Side-chain replacements in a minibinder against an ABC transporter permease

The target is an ABC transporter permease from Gammaproteobacteria.

Target sequence: LGMVPHATISAAQPLDDWQTVANAALRHREVVGAAPFAGLQGMLSYKGNMLPVLVNGIDPQEERKVSIVGEHIVQGSLDDLKPGEFGIVLGEITARRFHVNVGDKLTLIVPEATSAPGGITPRMQRFTIVALFRGGAELDNSLALIDIADAGQLLRLQPGQVPSVRLELKDLYQSPQVAAKVVKELGQG

Starting binder sequence: DYSNLLFQRGDDRVYWNLAGRFVLVINDGSRVERFDSFDALKAFAKRDPEARAVFRAMMRALD

Here is the predicted structure of the unmutated complex.
């Protein structure tokens, strides 16, 4: 398991049992929430236009424990993200820039791991917009959300695996200490 | 920073990063052009026949 600058627990290998990691983290009084999480860099493509996007793979049922995004949905619902259906939630501004709305389809382009000169051909997947959120100071308009299982498929993980667990902490300055304690308790580095 | 491959055909490649910047590599590095946005890449492709050929091929492949 490794640490990142934010409140996220991850490992060099995908997690087979994110709930054990989440439960270990929740034993610490500093931790007020835990949910499975996948972070992806991507590019949205629609009708000759492309925009970079940060994609969060989330579990709609667990996400409210670590995020306020559900409070900012203005059309559709996070609950319309379902495994295998490739739904995507976009910021209003992103949807406006592409001239798309809920029900429309666009392509998410995700890089493959690069291991050779010239790189690897990216993975492309058609997504259907299922909801829009209103961004602001607390929520980046360039963020997109997809189901954690669909993120796993794009990352070529086995079913049920996730790359990381996202934590909500009482005090963000304690992120490195809490993550380190959880990693030590699990006996893996 | 430009490790994310978007498109490759033959000796031509296009790379991108999360900041929205692009690199166009033509003839296996004989020409390397850098762009601060997708719009800048598109505009350059309108003016440059080699870049245009790569850009059109890329857009067809990503369609």

Every structure and binding outcome here comes from computation, and none has been measured.

Determine whether the binder variant F38H/F55R is predicted to retain, exceed, or fall short of the binding of the reference, the best design so far (here the starting binder).

Prediction: It roughly retains it. In the binder's first helix, H38 keeps phenylalanine's contacts with target N49 and M50 and adds a hydrogen bond to the M50 backbone. In the second helix, position 55 previously made no lasting contact, and R55 hydrogen bonds to the backbone of target G48. Binder D39 also gains a salt bridge to target R97. These polar additions bring no net gain, so the reference stays.

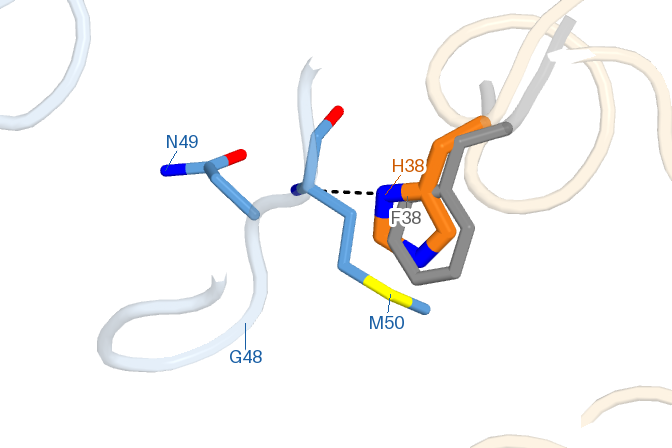
F38H beside target G48, N49 and M50, with the old side chain gray, the new one orange and the target's residues blue. Here and below, any dashes link polar atoms that lie close in one sampled model; the text follows the consensus of the predictions, so the two can differ.

Is L6E predicted to be a gain-of-affinity replacement?

Prediction: No, it reduces affinity. L6, in the binder's first strand, rests against target M50 and I109. With glutamate there, no reliable bound arrangement emerges, probably because a charge is costly to bury between hydrophobic side chains. Leucine stays.

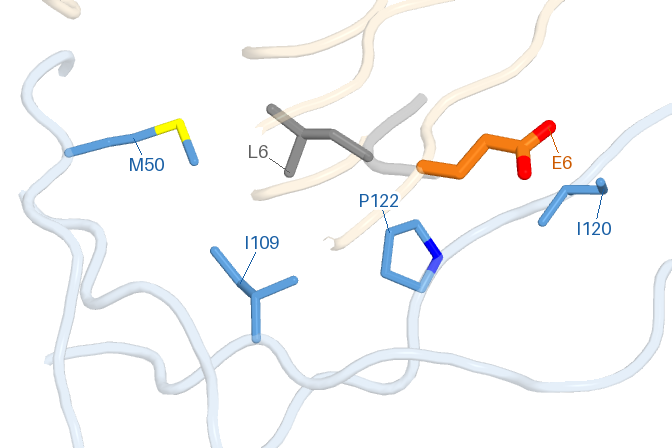
L6E with target M50, I109, I120 and P122.

Does the L6N/L18I variant represent an improvement in predicted binding?

Prediction: No, it is about level. The smaller, polar N6 leaves target M50 and I109 and only grazes T121 and P122. In a binder loop, I18 meets target Q41 as leucine did. The binder settles differently, its Q8 forming a backbone hydrogen bond with target I120, which may offset the lost hydrophobic contact. Neither replacement is kept.

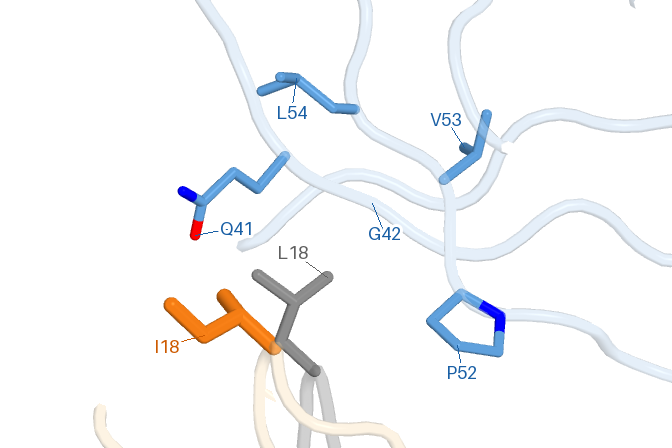
L18I with target Q41, G42, P52, V53 and L54.

Tighter or looser predicted binding after L5E/R13S?

Prediction: Neither, really. In the first strand, L5 lies against target I120, whereas E5 only brushes that residue and P111. In the second strand, S13 gives up arginine's faint contact with target G118. Glutamate is tolerated here, unlike at position 6, suggesting that position 5 is more exposed. The reference is unchanged.

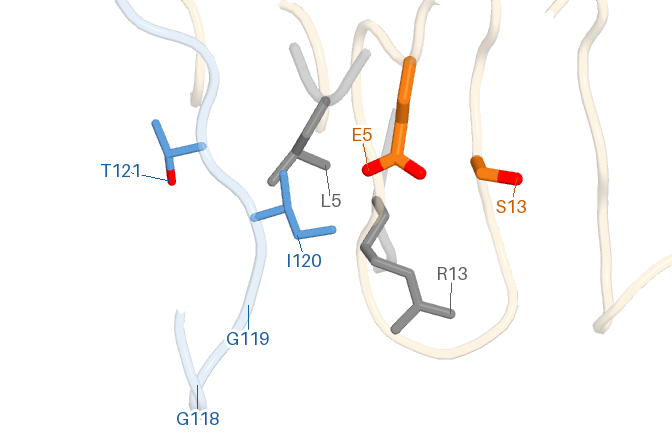
L5E and R13S with target G118, G119, I120 and T121.

Would you expect L5V/F38I to loosen the binder's modelled hold on the target?

Prediction: No, the hold is much the same. The shorter V5 only skims target I120 and P122. I38 loses target N49 but keeps M50, which binder F22 now also reaches. Hydrophobic cover of that methionine may be enough to compensate. The variant is set aside.

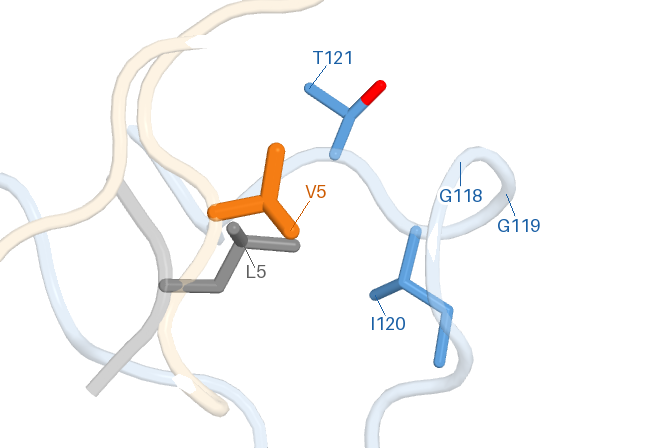
L5V with target G118, G119, I120 and T121.

Determine whether L18I alone is predicted to retain, exceed, or fall short of the binding of the reference.

Prediction: It exceeds it. Leucine meets only target Q41, while isoleucine also reaches V53 and L54. Branching closer to the backbone appears to fit this hydrophobic stretch of target strand better. Elsewhere, binder L62 gains target P122 and binder L6 loses M50. The result hints that L6N masked a benefit in the earlier pairing. L18I is carried forward into the new reference.

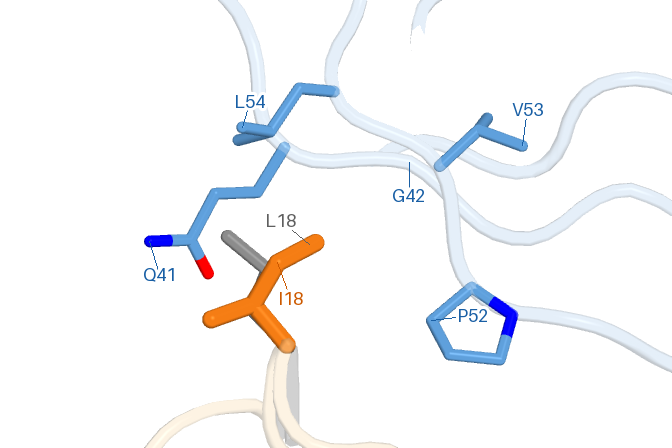
L18I with target Q41, G42, P52, V53 and L54.

Is L6E/M59T predicted to be a gain-of-affinity pair?

Prediction: No, affinity drops sharply. In the reference, L6 contacts target I109, and M59, in the second helix, contacts target G48 and M50. The variant cannot be placed on the target with confidence. L6E did that alone, so the charge is a likely cause, and the share due to M59T is unknown. Both are discarded.

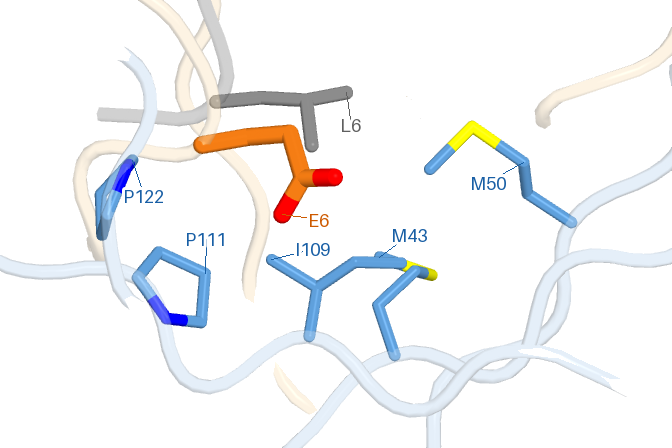
L6E with target M43, M50, I109, P111 and P122.

Does the L5Y/L6I variant represent an improvement in predicted binding?

Prediction: No, a regression. The bulky Y5 moves from target I120 to I109, V110 and P111, while I6 leaves I109 and only grazes the loop from I120 to P122. As the binder repositions, its N4 loses a hydrogen bond to target Q41, and its W16 loses Q41 and G42. The new shapes seem to disturb how the strands sit, though neither can be blamed alone. The reference stands.

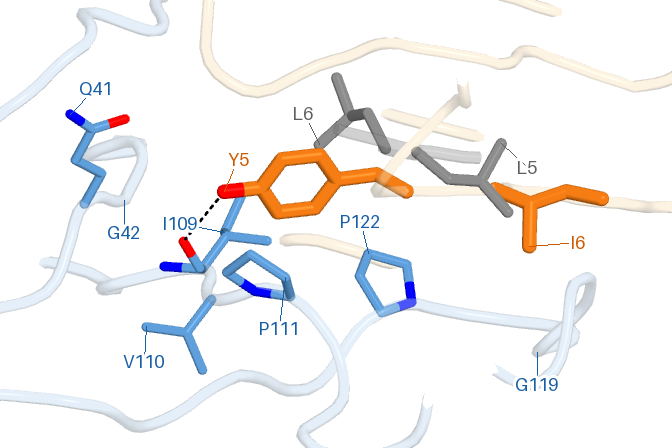
L5Y and L6I with target Q41, G42, I109, V110, P111, G119 and P122.

Tighter or looser predicted binding after L5S/Q8I?

Prediction: Neither, really. The small S5 gives up leucine's contact with target I120. Further along the first strand, Q8 only brushes target A116, G119 and I120, whereas I8 forms a backbone-to-backbone hydrogen bond with I120. One change may balance the other, and the pair is not adopted.

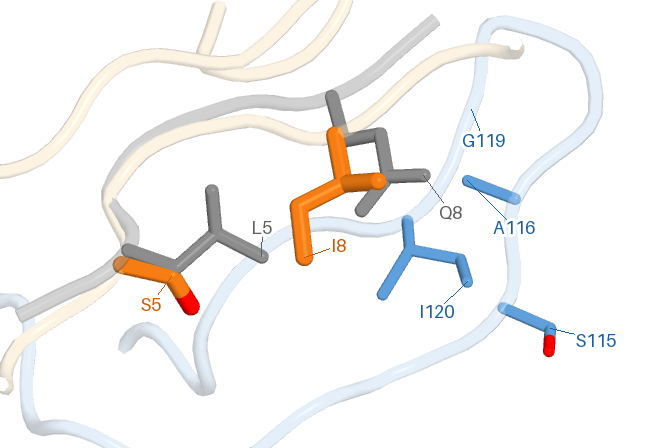
Q8I and L5S with target S115, A116, G119 and I120.

Would you expect N4F/F38H to loosen the binder's modelled hold?

Prediction: Yes, it loosens. In the first strand, F4 still meets target P111, but its ring cannot make asparagine's hydrogen bond to Q41. H38 keeps target N49 and M50. Binder W16 also loses target Q41, and binder I18 loses V53, so a poorer fit around Q41 may contribute. Both replacements are dropped.

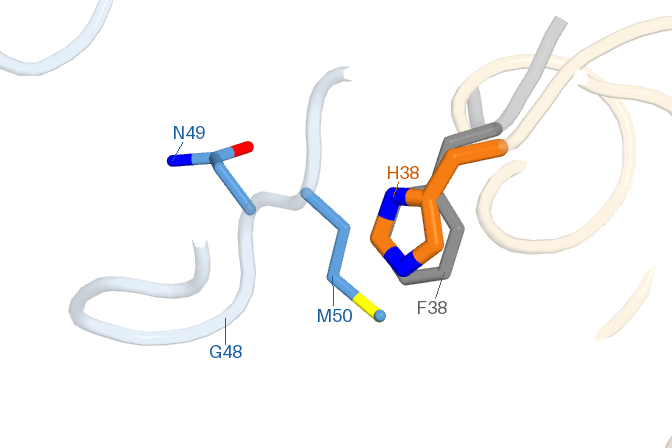
F38H with target G48, N49 and M50.

Determine whether N4F/F38L is predicted to retain, exceed, or fall short of the binding of the reference.

Prediction: It falls short. L38 preserves the contacts with target N49 and M50, while F4 again touches P111 without bonding to Q41. Binder W16 and I18 both lose Q41 too. The shared N4F is a plausible culprit, but each time position 38 changes with it. The reference is kept.

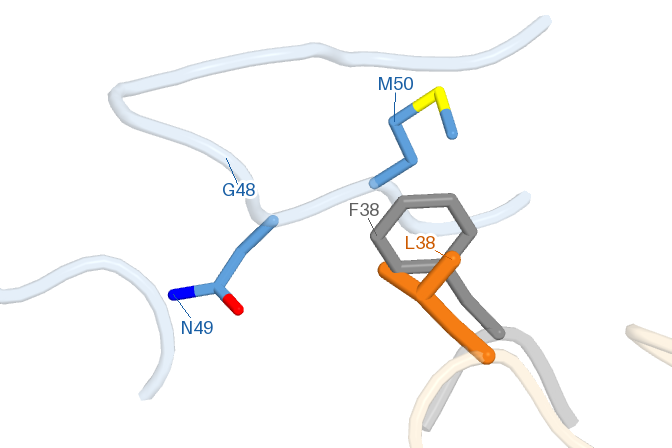
F38L with target G48, N49 and M50.

Is F38H alone predicted to be a gain-of-affinity replacement?

Prediction: No, it reduces affinity. Histidine touches target N49 and M50 as phenylalanine does, but its smaller, more polar ring may suit the methionine less well. The bond from binder N4 to target Q41 and the contact of binder I18 with V53 also disappear. F38H could therefore explain the N4F/F38H loss, although it was tolerated alongside F55R in the starting binder. F38 stays.

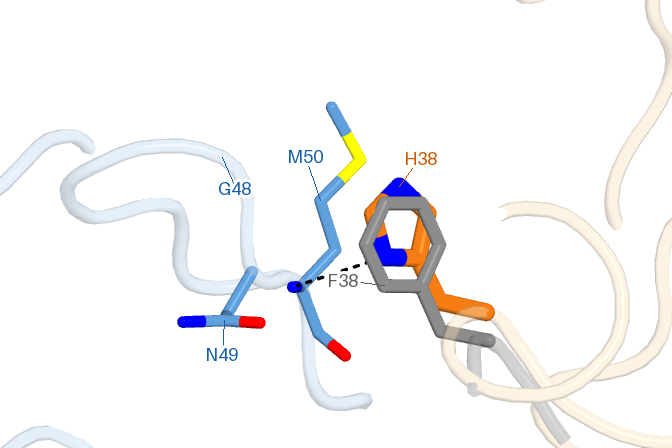
F38H with target G48, N49 and M50.

Does the F38W/L62T variant represent an improvement in predicted binding?

Prediction: Yes, an improvement. W38 keeps target N49 and M50 and adds a hydrogen bond to the G48 backbone, while binder K42 loses its own bond there. Tryptophan offers both a broad hydrophobic face and an NH donor, which seems to suit this spot. In the second helix, the smaller T62 retains target M50, I109 and M124 but releases P122. Binder L6 regains M50 as binder M59 loses it. The credit cannot be divided, and both replacements enter the reference.

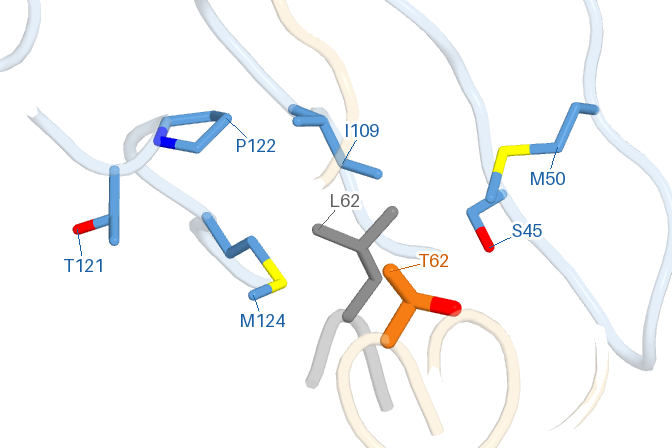
L62T with target S45, M50, I109, T121, P122 and M124.

Tighter or looser predicted binding after L5Q/L6I?

Prediction: Much looser. Q5 trades leucine's light contact with target I120 and P122 for a backbone hydrogen bond to E112. I6 keeps target I109 but swaps M50 for M43 and P111. Binder T62 gains a bond to target S45 yet also loses M50, and binder N4 and I18 lose Q41 and V53, respectively. The new hydrogen bonds apparently cannot repay these losses. The reference is unchanged.

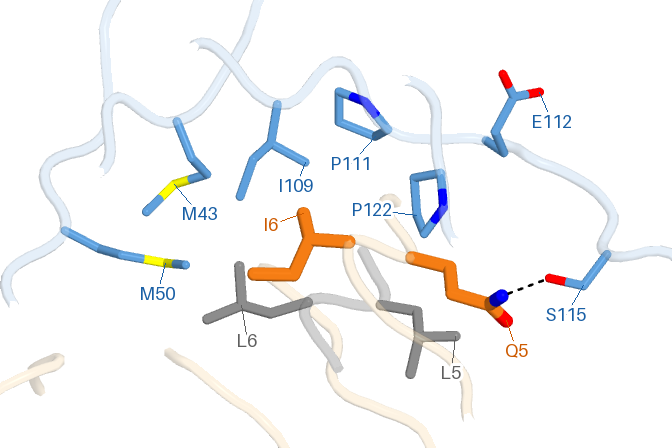
L6I and L5Q with target M43, M50, I109, P111, E112, S115 and P122.

Would you expect L5Y/I18L to loosen the binder's modelled hold?

Prediction: Yes, it loosens greatly. Y5 lies more fully against target I120 than leucine does, while L18 keeps target Q41 and L54 but loses V53. Undoing the helpful L18I probably contributes, though these modest contact changes do not explain so large a drop. Neither replacement is kept.

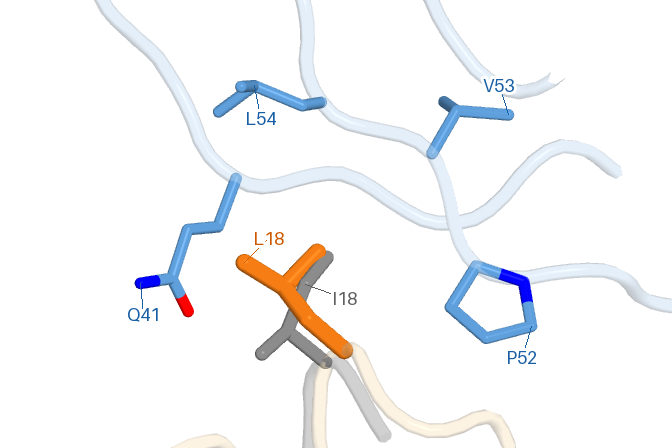
I18L with target Q41, P52, V53 and L54.

Determine whether L6F/W38H is predicted to retain, exceed, or fall short of the binding of the reference.

Prediction: It falls far short. F6 keeps target M50 and I109 and adds P122. H38 keeps target N49 and M50 but lacks tryptophan's bond to the G48 backbone, which binder K42 takes up again. Crowding at position 6 or the smaller ring at 38 could be responsible, but the contacts do not settle which. The reference stands.

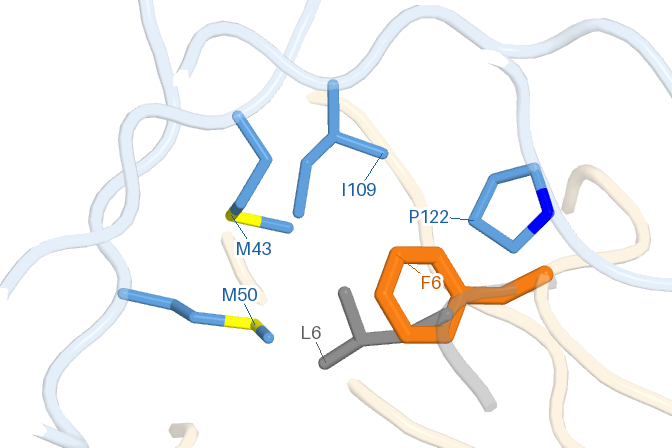
L6F with target M43, M50, I109 and P122.

Is S3G/Q8I predicted to be a gain-of-affinity pair?

Prediction: Yes, affinity improves. Position 3, in a binder loop, makes no lasting target contact as serine or glycine. Q8 makes none in this reference either, while I8 lightly touches target G118 and T121, and binder L5 gains target G119. Isoleucine may stabilize the strand and glycine may ease the loop before it, but the contacts explain little and neither effect is isolated. Both are carried forward.

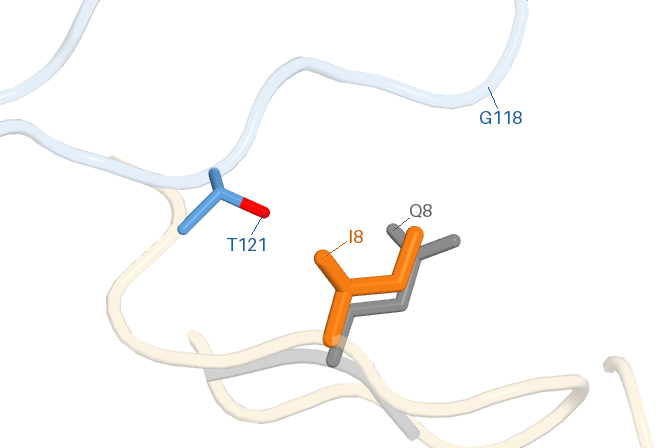
Q8I with target G118 and T121.

The best design overall carries S3G/Q8I/L18I/F38W/L62T. It has a confidently modelled interface and is predicted to bind far better than the starting binder.

Final binder sequence: DYGNLLFIRGDDRVYWNIAGRFVLVINDGSRVERFDSWDALKAFAKRDPEARAVFRAMMRATD

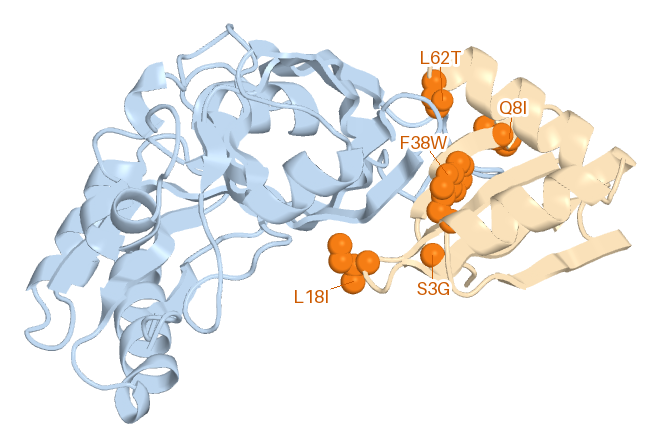
The whole final complex, with the target pale blue, the binder pale orange and side chains that differ from the start as orange spheres.

The predictions favor a binder that covers the target's hydrophobic strands and adds a few hydrogen bonds at their edges. Binder L6 lies against target M43, M50 and I109, and no variant replacing it does better. Isoleucine at binder position 18, the only gain isolated to one replacement, spans target Q41, P52, V53 and L54. Tryptophan at 38 covers target N49 and M50 and bonds to the G48 backbone, and is favored together with threonine at 62 against target M50, I109 and M124.

The predicted interface also rests on binder residues never varied: aromatic W16 across target Q41, G42, M43, P52 and P111, aromatic F22 on M43, and K42 bonding to N49. Asparagine at binder position 4 supplies a bond to target Q41 and seems worth keeping. Positions 5 and 8 face the target loop from G118 to P122, where leucine and isoleucine suit the best design, although position 5 tolerates small or charged residues in some pairings.

The predictions argue most clearly against glutamate at binder position 6 and, once I18 is present, histidine at 38. F4, Y5, Q5, I6, F6 and T59 appear only in losing pairs, so they call for caution without being individually ruled out. Extra hydrogen bonds do not by themselves raise predicted affinity, and the models favor those that leave the hydrophobic contacts around target M50 and V53 intact.